# Designing a minibinder for a Chloropicon UBA domain-containing protein

Our target is the nascent polypeptide-associated complex subunit alpha-like UBA domain-containing protein from Chloropicon.

Target sequence: MGSHEGEVRDDSNKESQQAAQALERVTDHVEERQLDENKVHKAMVALAEADKANREAQRKREKELAAVKISAEDVEVIANEFAIDKKAAELRLREMKGDLEAALKSYFD

Starting binder: SVLEELDEKLDEVIELVYEEKLREARRALEDFKKALKNSGLSSEEADKILEKAKEELVKAVKEVQKEKKEAKNQ

In silico complex, binder last:
């Protein structure tokens, strides 16, 4: 009686253990999904902050470039040699802080 | 030798700059860079040679523009 019932209980415990293992796997999956949603939200916030910082950096850069003093003669050297419009040559020269040699060298990179 | 080949390739790029053939000069410069990469020189040596080559090309551009300016004034 006890040993036969014990063997049946052992078989029932195996099924109960399988059900408990399945439930535990479902619980772990739910926690993993919630952690993934938190990671997605944090990633979206970080992207928004990076986009804002990028736009602010771009506006600052444009202001600094506009303040750079450049020579019209140097713009012509770049534009004539590389067959590009004067606005593109002017931008490159401003990017190189008005340094004609640096600007010319950059076209050979 | 490898160094002679590099020198000849650089001379070709410089000549094309003096001829105002910029697209061809930039293509020839890419060939020079490939030969430099395959030369067996260390990265540091190759970078120094490339920087020197770029300085020579800048000098050539300035000389071409100076000559054009002087011819225009005549």
């Amino acid at each position: 009686m006890g040993s036969h019932e014990g063997e049946v209980r052992d078989d029932s415990n195996k099924e109960s253990q399988q059900a408990a293992q399945a439930l535990e796997r479902v619980t772990d999956h739910v926690e993993e999904r919630q952690l993934d949603e938190n990671k997605v939200h944090k990633a979206m916030v970080a992207l928004a902050e990076a986009d804002k910082a990028n736009r602010e950096a771009q506006r600052k850069r444009e202001k600094e470039l506009a303040a750079v003093k450049i020579s019209a003669e140097d713009v012509e050297v770049i534009a004539n040699e590389f067959a590009i419009d004067k606005k593109a040559a002017e931008l490159r020269l401003r990017e190189m802080k008005g340094d004609l040699e640096a600007a010319l060298k950059s076209y050979f990179d | 030798s490898v160094l002679e080949e590099l020198d000849e390739k650089l001379d070709e790029v410089i000549e094309l700059v003096y001829e105002e053939k910029l697209r061809e000069a930039r293509r020839a410069l890419e060939d020079f860079k490939k030969a430099l990469k395959n030369s067996g020189l260390s990265s540091e040596e190759a970078d120094k040679i490339l920087e020197k080559a770029k300085e020579e090309l800048v000098k050539a551009v300035k000389e071409v523009q100076k000559e054009k300016k002087e011819a225009k004034n005549q």

None of these binders was made or tested, so every structure and binding effect here is a prediction.

## K54E

We began on the binder's third helix, where K54 lay against target K105 and F108 and formed a salt bridge with D109. Modeling suggested that, upon mutation to glutamate, the binder lost much of its affinity. No reliable pose emerged, probably because attraction to D109 had turned into repulsion. We kept the starting design as the parent, our best so far.

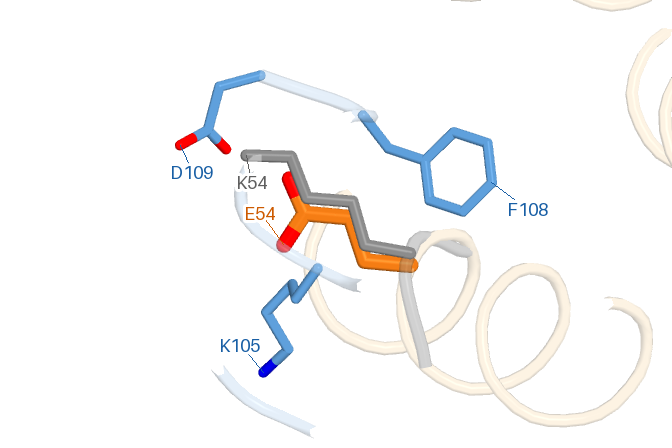
K54E overlaid on the parent's pose near target K105, F108 and D109, with the old side chain gray, the new one orange and the target blue. Here and below, any dashes link polar atoms that lie close in one sampled model; only those that persist from model to model count as bonds in the text.

## K62L

Further along that helix, K62 paired with target E101 and touched L104. We altered the binder by K62L, and its predicted grip tightened. The leucine nestled against target L100, E101 and L104, suggesting that nonpolar contact was worth more here than the salt bridge. This mutant became the parent.

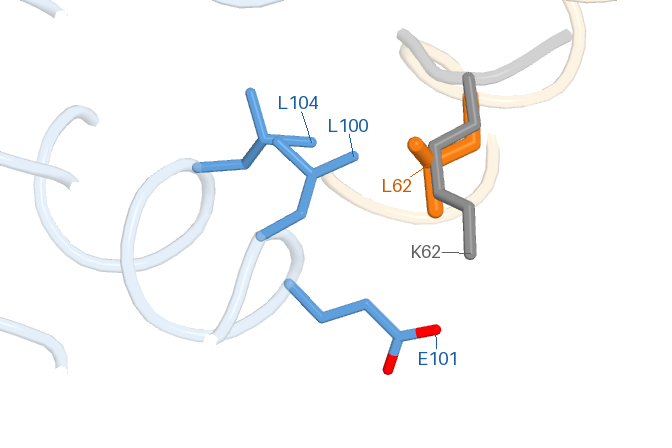
K62L beside target L100, E101 and L104.

## E8K, L29F and Q65E

Binder E8 had no lasting contact, L29 touched target F108, and Q65 lay against V77 and hydrogen-bonded to E81. Once E8K, L29F and Q65E were introduced, predicted binding was about the same. F29 still met F108. E65 sat near the like charge of E81, but binder K68 gained a salt bridge to that residue, so gains and losses may have canceled. The parent stayed.

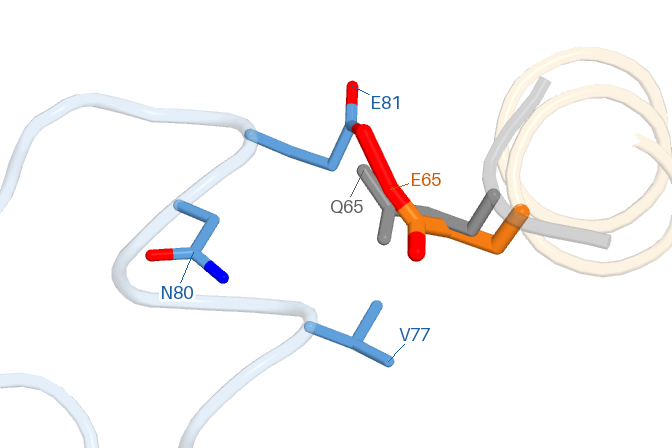
Q65E beside target V77, N80 and E81.

## K33L

On the binder's second helix, K33 hydrogen-bonded to the backbone of target F108 and D109. We checked K33L in silico, and it looked like a major downgrade, with no dependable pose. A leucine side chain cannot make those bonds, which likely helped anchor the end of the target chain. We dropped it.

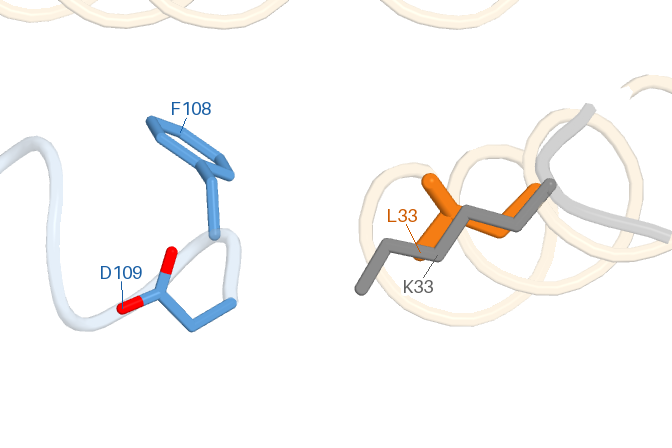
K33L overlaid on the parent's pose near target F108 and D109.

## L22Q, K33Y and L62K

This mutant changed that same K33, along with L22, which touched target E81 and F82, and L62, which touched L100, E101 and L104. With L22Q, K33Y and L62K in place, the binder was predicted to fall far below the parent. The model could not place it convincingly. Losing the lysine and making both leucines polar could each have contributed, and we discarded the set.

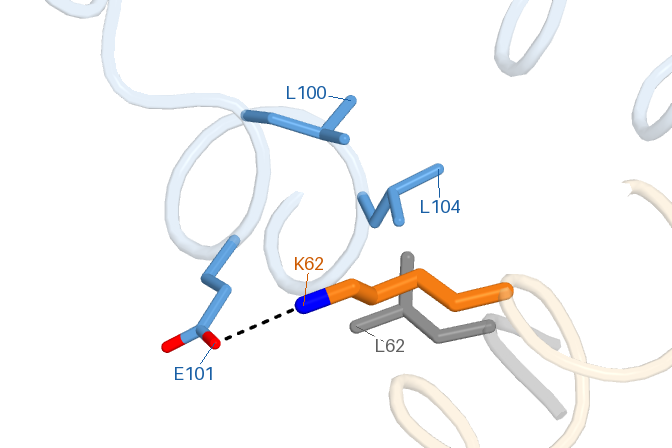
L62K with target L100, E101 and L104.

## L22M, R26Q and L29F

Now consider the second helix, where L22 met target E81 and F82, R26 touched F82 and bonded to the Y107 backbone, and L29 met F108. We introduced L22M, R26Q and L29F, and what we got was a large improvement in predicted binding.

Q26 and F29 kept their predecessors' contacts, while the flexible M22 also reached F108. Binder K68 paired with E81, and binder E20 no longer crowded that acid. A better fit around the target's aromatic rings is plausible, though no single mutation can take the credit. This became the parent.

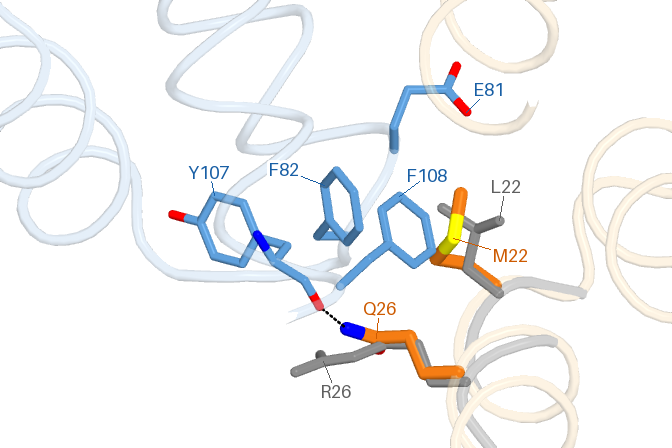
L22M and R26Q beside target E81, F82, Y107 and F108.

## N38E, V61I and Q65E

Binder N38 made no stable contact, V61 touched target E81 and L104, and Q65 touched V77. Modeling suggested that, upon N38E, V61I and Q65E, the binder gained affinity. E38 stayed clear of the target, I61 extended to F108, and E65 lay against V77 and E81 despite the like charge. Binder K33 also regained a bond to the F108 backbone. Isoleucine's extra carbon may have filled space, but we never tried it alone. We carried all three forward.

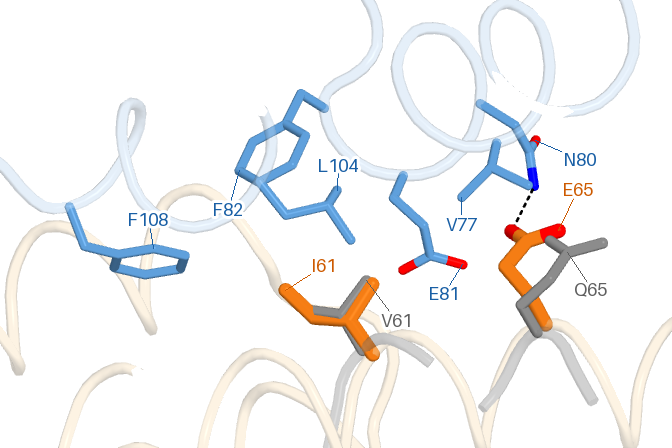
V61I and Q65E among target V77, E81, F82, L104 and F108.

## M22I, V58Q and L62W

In the new parent, M22 touched target E81, F82 and F108, V58 touched E101, L104 and K105, and L62 touched L104. We altered the binder by M22I, V58Q and L62W, and its computed grip loosened drastically, leaving no credible pose. Branching at 22, polarity at 58 or bulk at 62 might each have spoiled the fit. We kept the parent.

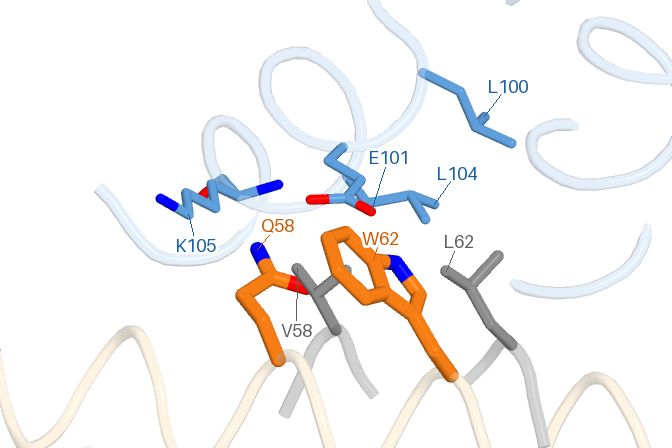
V58Q and L62W overlaid on the parent's pose near target L100, E101, L104 and K105.

## V58A, I61L and V64I

Alongside V58, binder I61 contacted target E81, L104 and F108, while V64 only grazed E81. Once V58A, I61L and V64I were introduced, the design became a weaker binder in the model. A58 retained only K105, L61 traded F108 for F82, and I64 remained peripheral. All three were still nonpolar, so size and shape probably mattered. The parent stood.

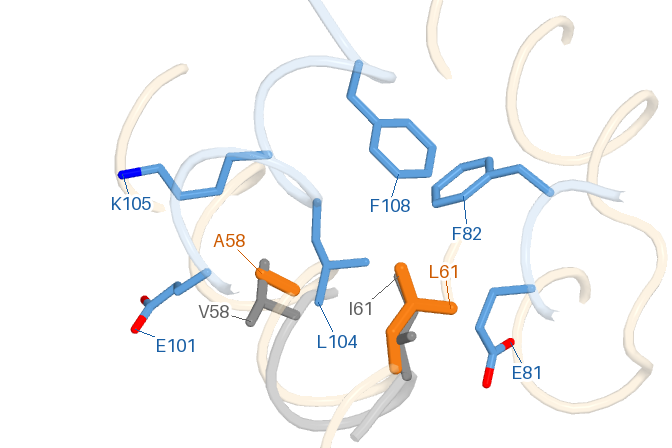
I61L and V58A among target E81, F82, E101, L104, K105 and F108.

## F29I, E65Y and K68H

Binder F29 touched target F108, E65 lay against V77 and E81, and K68 formed a salt bridge with E81. We checked F29I, E65Y and K68H in silico, and they looked like a wash. I29 still met F108, Y65 kept the old contacts and added a hydrogen bond to target E73, and H68 hydrogen-bonded to E81. These seemed workable alternatives together, but we stayed with the parent.

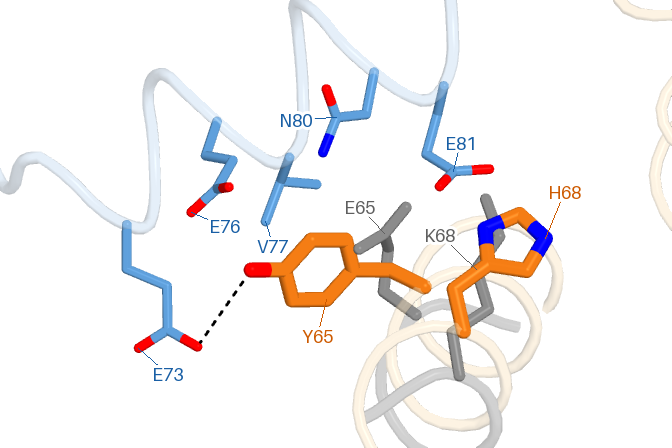
E65Y and K68H beside target E73, V77 and E81.

## M22T, F29L and E51K

Here M22 and F29 both touched target F108, and binder E51 paired with target K105. With M22T, F29L and E51K in place, the binder badly underperformed the parent in the prediction. L29 still reached F108, but T22 did not, although it hydrogen-bonded to E81. K51 hardly met K105, and binder K68 lost its bridge to E81. The shorter side chain at 22 and reversed charge at 51 were the likeliest causes. We moved on without them.

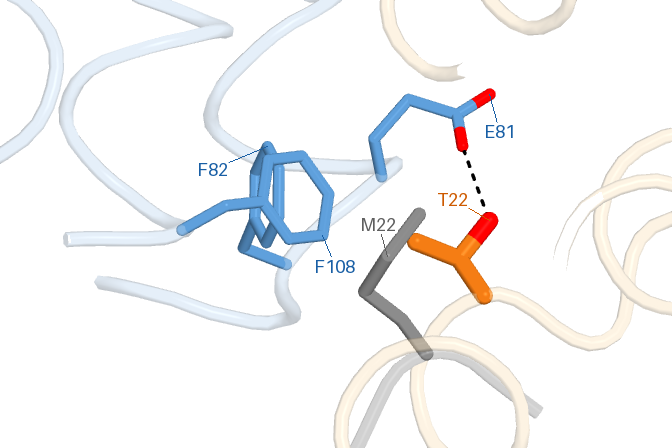
M22T beside target E81, F82 and F108.

## Q26W, I61W and E65R

Binder Q26 touched target F82 and F108 and bonded to the Y107 backbone, I61 met E81, L104 and F108, and E65 met V77 and E81. We introduced Q26W, I61W and E65R, and got a steep decline in predicted binding.

The pose shifted. W26 kept its contacts, but W61 left E81 and F108 for V77 and L100, and R65 paired with target E73 and D74. Tryptophan may have been too large for position 61. The parent remained.

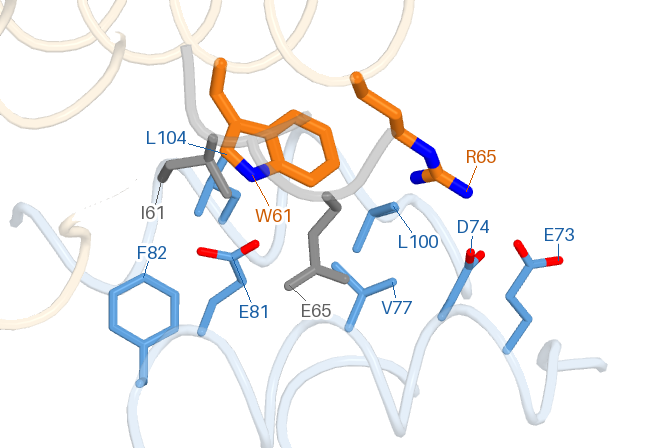
I61W and E65R among target E73, D74, V77, L100 and L104.

## E65R

What about E65R alone, given that binder E65 sat close to the like charge of target E81? Modeling suggested that, upon this mutation, the binder lost affinity. R65 touched V77 and formed a salt bridge with target E73, but the bridge from binder K68 to E81 disappeared. Perhaps arginine disturbed the neighboring lysine, which glutamate had helped position. We kept E65.

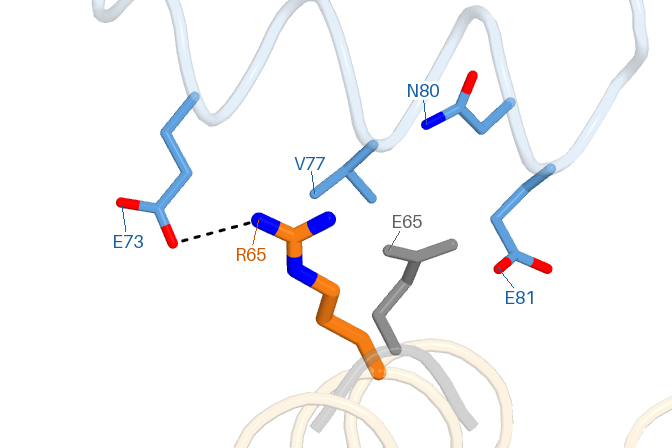
E65R beside target E73, V77 and E81.

## Q26Y, E55L and L57S

We returned to Q26, with its bond to the target's Y107 backbone, and added E55, which brushed target K105, and L57, which touched F108. We altered the binder by Q26Y, E55L and L57S, and its modeled grip loosened greatly. L55 rested on K105 and S57 still touched F108, but Y26 lost the backbone bond and its aromatic neighbors. Binder M22 and K33 also let go of F108. A poorer fit around that ring may explain the result, and we retained the parent.

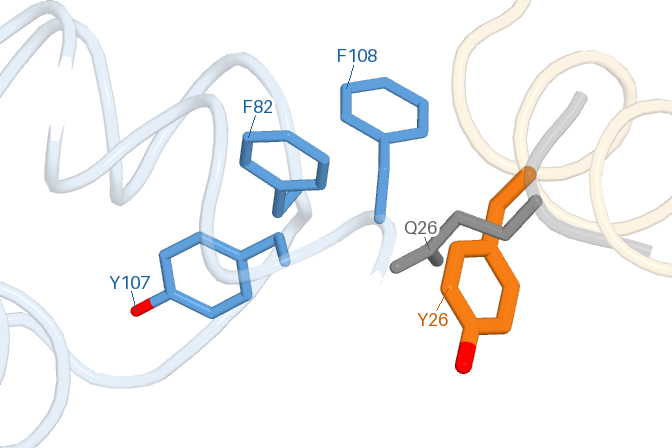
Q26Y beside target F82, Y107 and F108.

## Q26R, E55G and E65R

Again we changed Q26, beside the target's aromatic rings, E55, at the edge of K105, and E65, against V77 and E81. Once Q26R, E55G and E65R were introduced, the design became a far weaker binder by prediction. R26 kept the Y107 bond but lost F108, as did binder M22 and K33. R65 paired with E73, and binder E51 lost its bridge to K105. Arginine at 65 had already hurt alone, and glycine may also have destabilized the helix. The parent was unchanged.

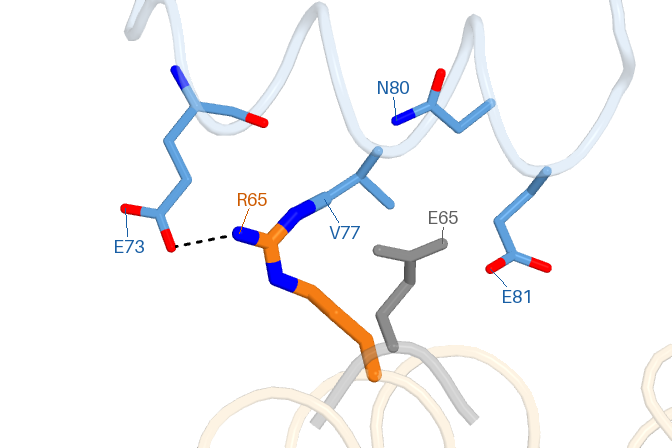
E65R beside target E73, V77 and E81.

## F29D, E65K and K69L

Binder F29 rested on target F108, E65 lay against V77 and E81, and K69 paired with E73. We checked F29D, E65K and K69L in silico, and they looked like a severe downgrade, without a trustworthy pose. Placing a charge against F108 was probably costly, though the other mutations could share the blame. We kept the parent.

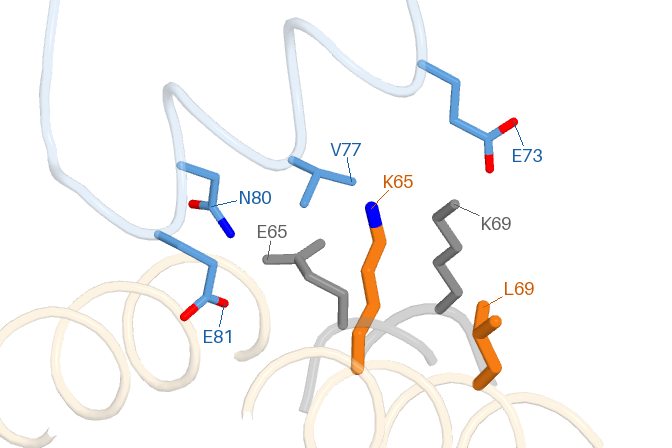
E65K and K69L overlaid on the parent's pose near target E73, V77 and E81.

## What this target wants

The best design carried L22M, R26Q, L29F, N38E, V61I, K62L and Q65E. It had a confidently modeled interface and was predicted to bind far better than the starting binder.

Final binder: SVLEELDEKLDEVIELVYEEKMREAQRAFEDFKKALKESGLSSEEADKILEKAKEELVKAILEVEKEKKEAKNQ

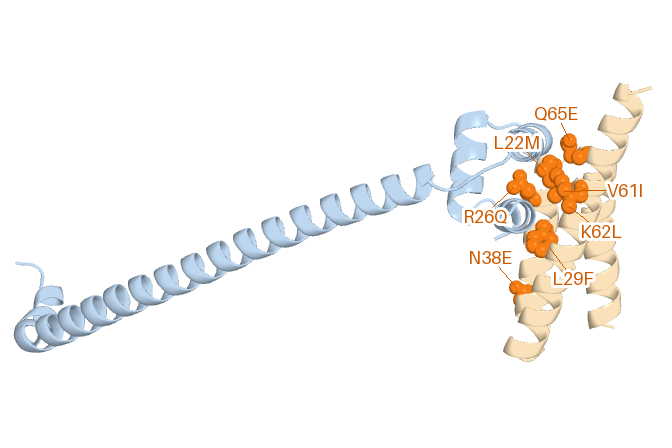
The final complex, with the target pale blue, the binder pale orange and the changed side chains as orange spheres.

The predictions favored a snug, mostly nonpolar surface over target F82, L104 and F108. On the binder, that meant methionine at 22, a hydrophobe such as phenylalanine at 29, leucine at 57 and 62, valine at 58 and isoleucine at 61. Only L62 earned its place through a single mutation.

Around that core, they favored binder Q26 and K33 bonding to the target's terminal backbone. They also favored salt bridges from binder E51, K54, K68 and K69 to target K105, D109, E81 and E73, respectively. Position 65 accommodated glutamate or, alongside other changes, tyrosine.

The clearest things to avoid were glutamate at 54, leucine at 33 and arginine at 65. Combined mutants also argued against shrinking the core residues, making them polar or crowding them with tryptophan.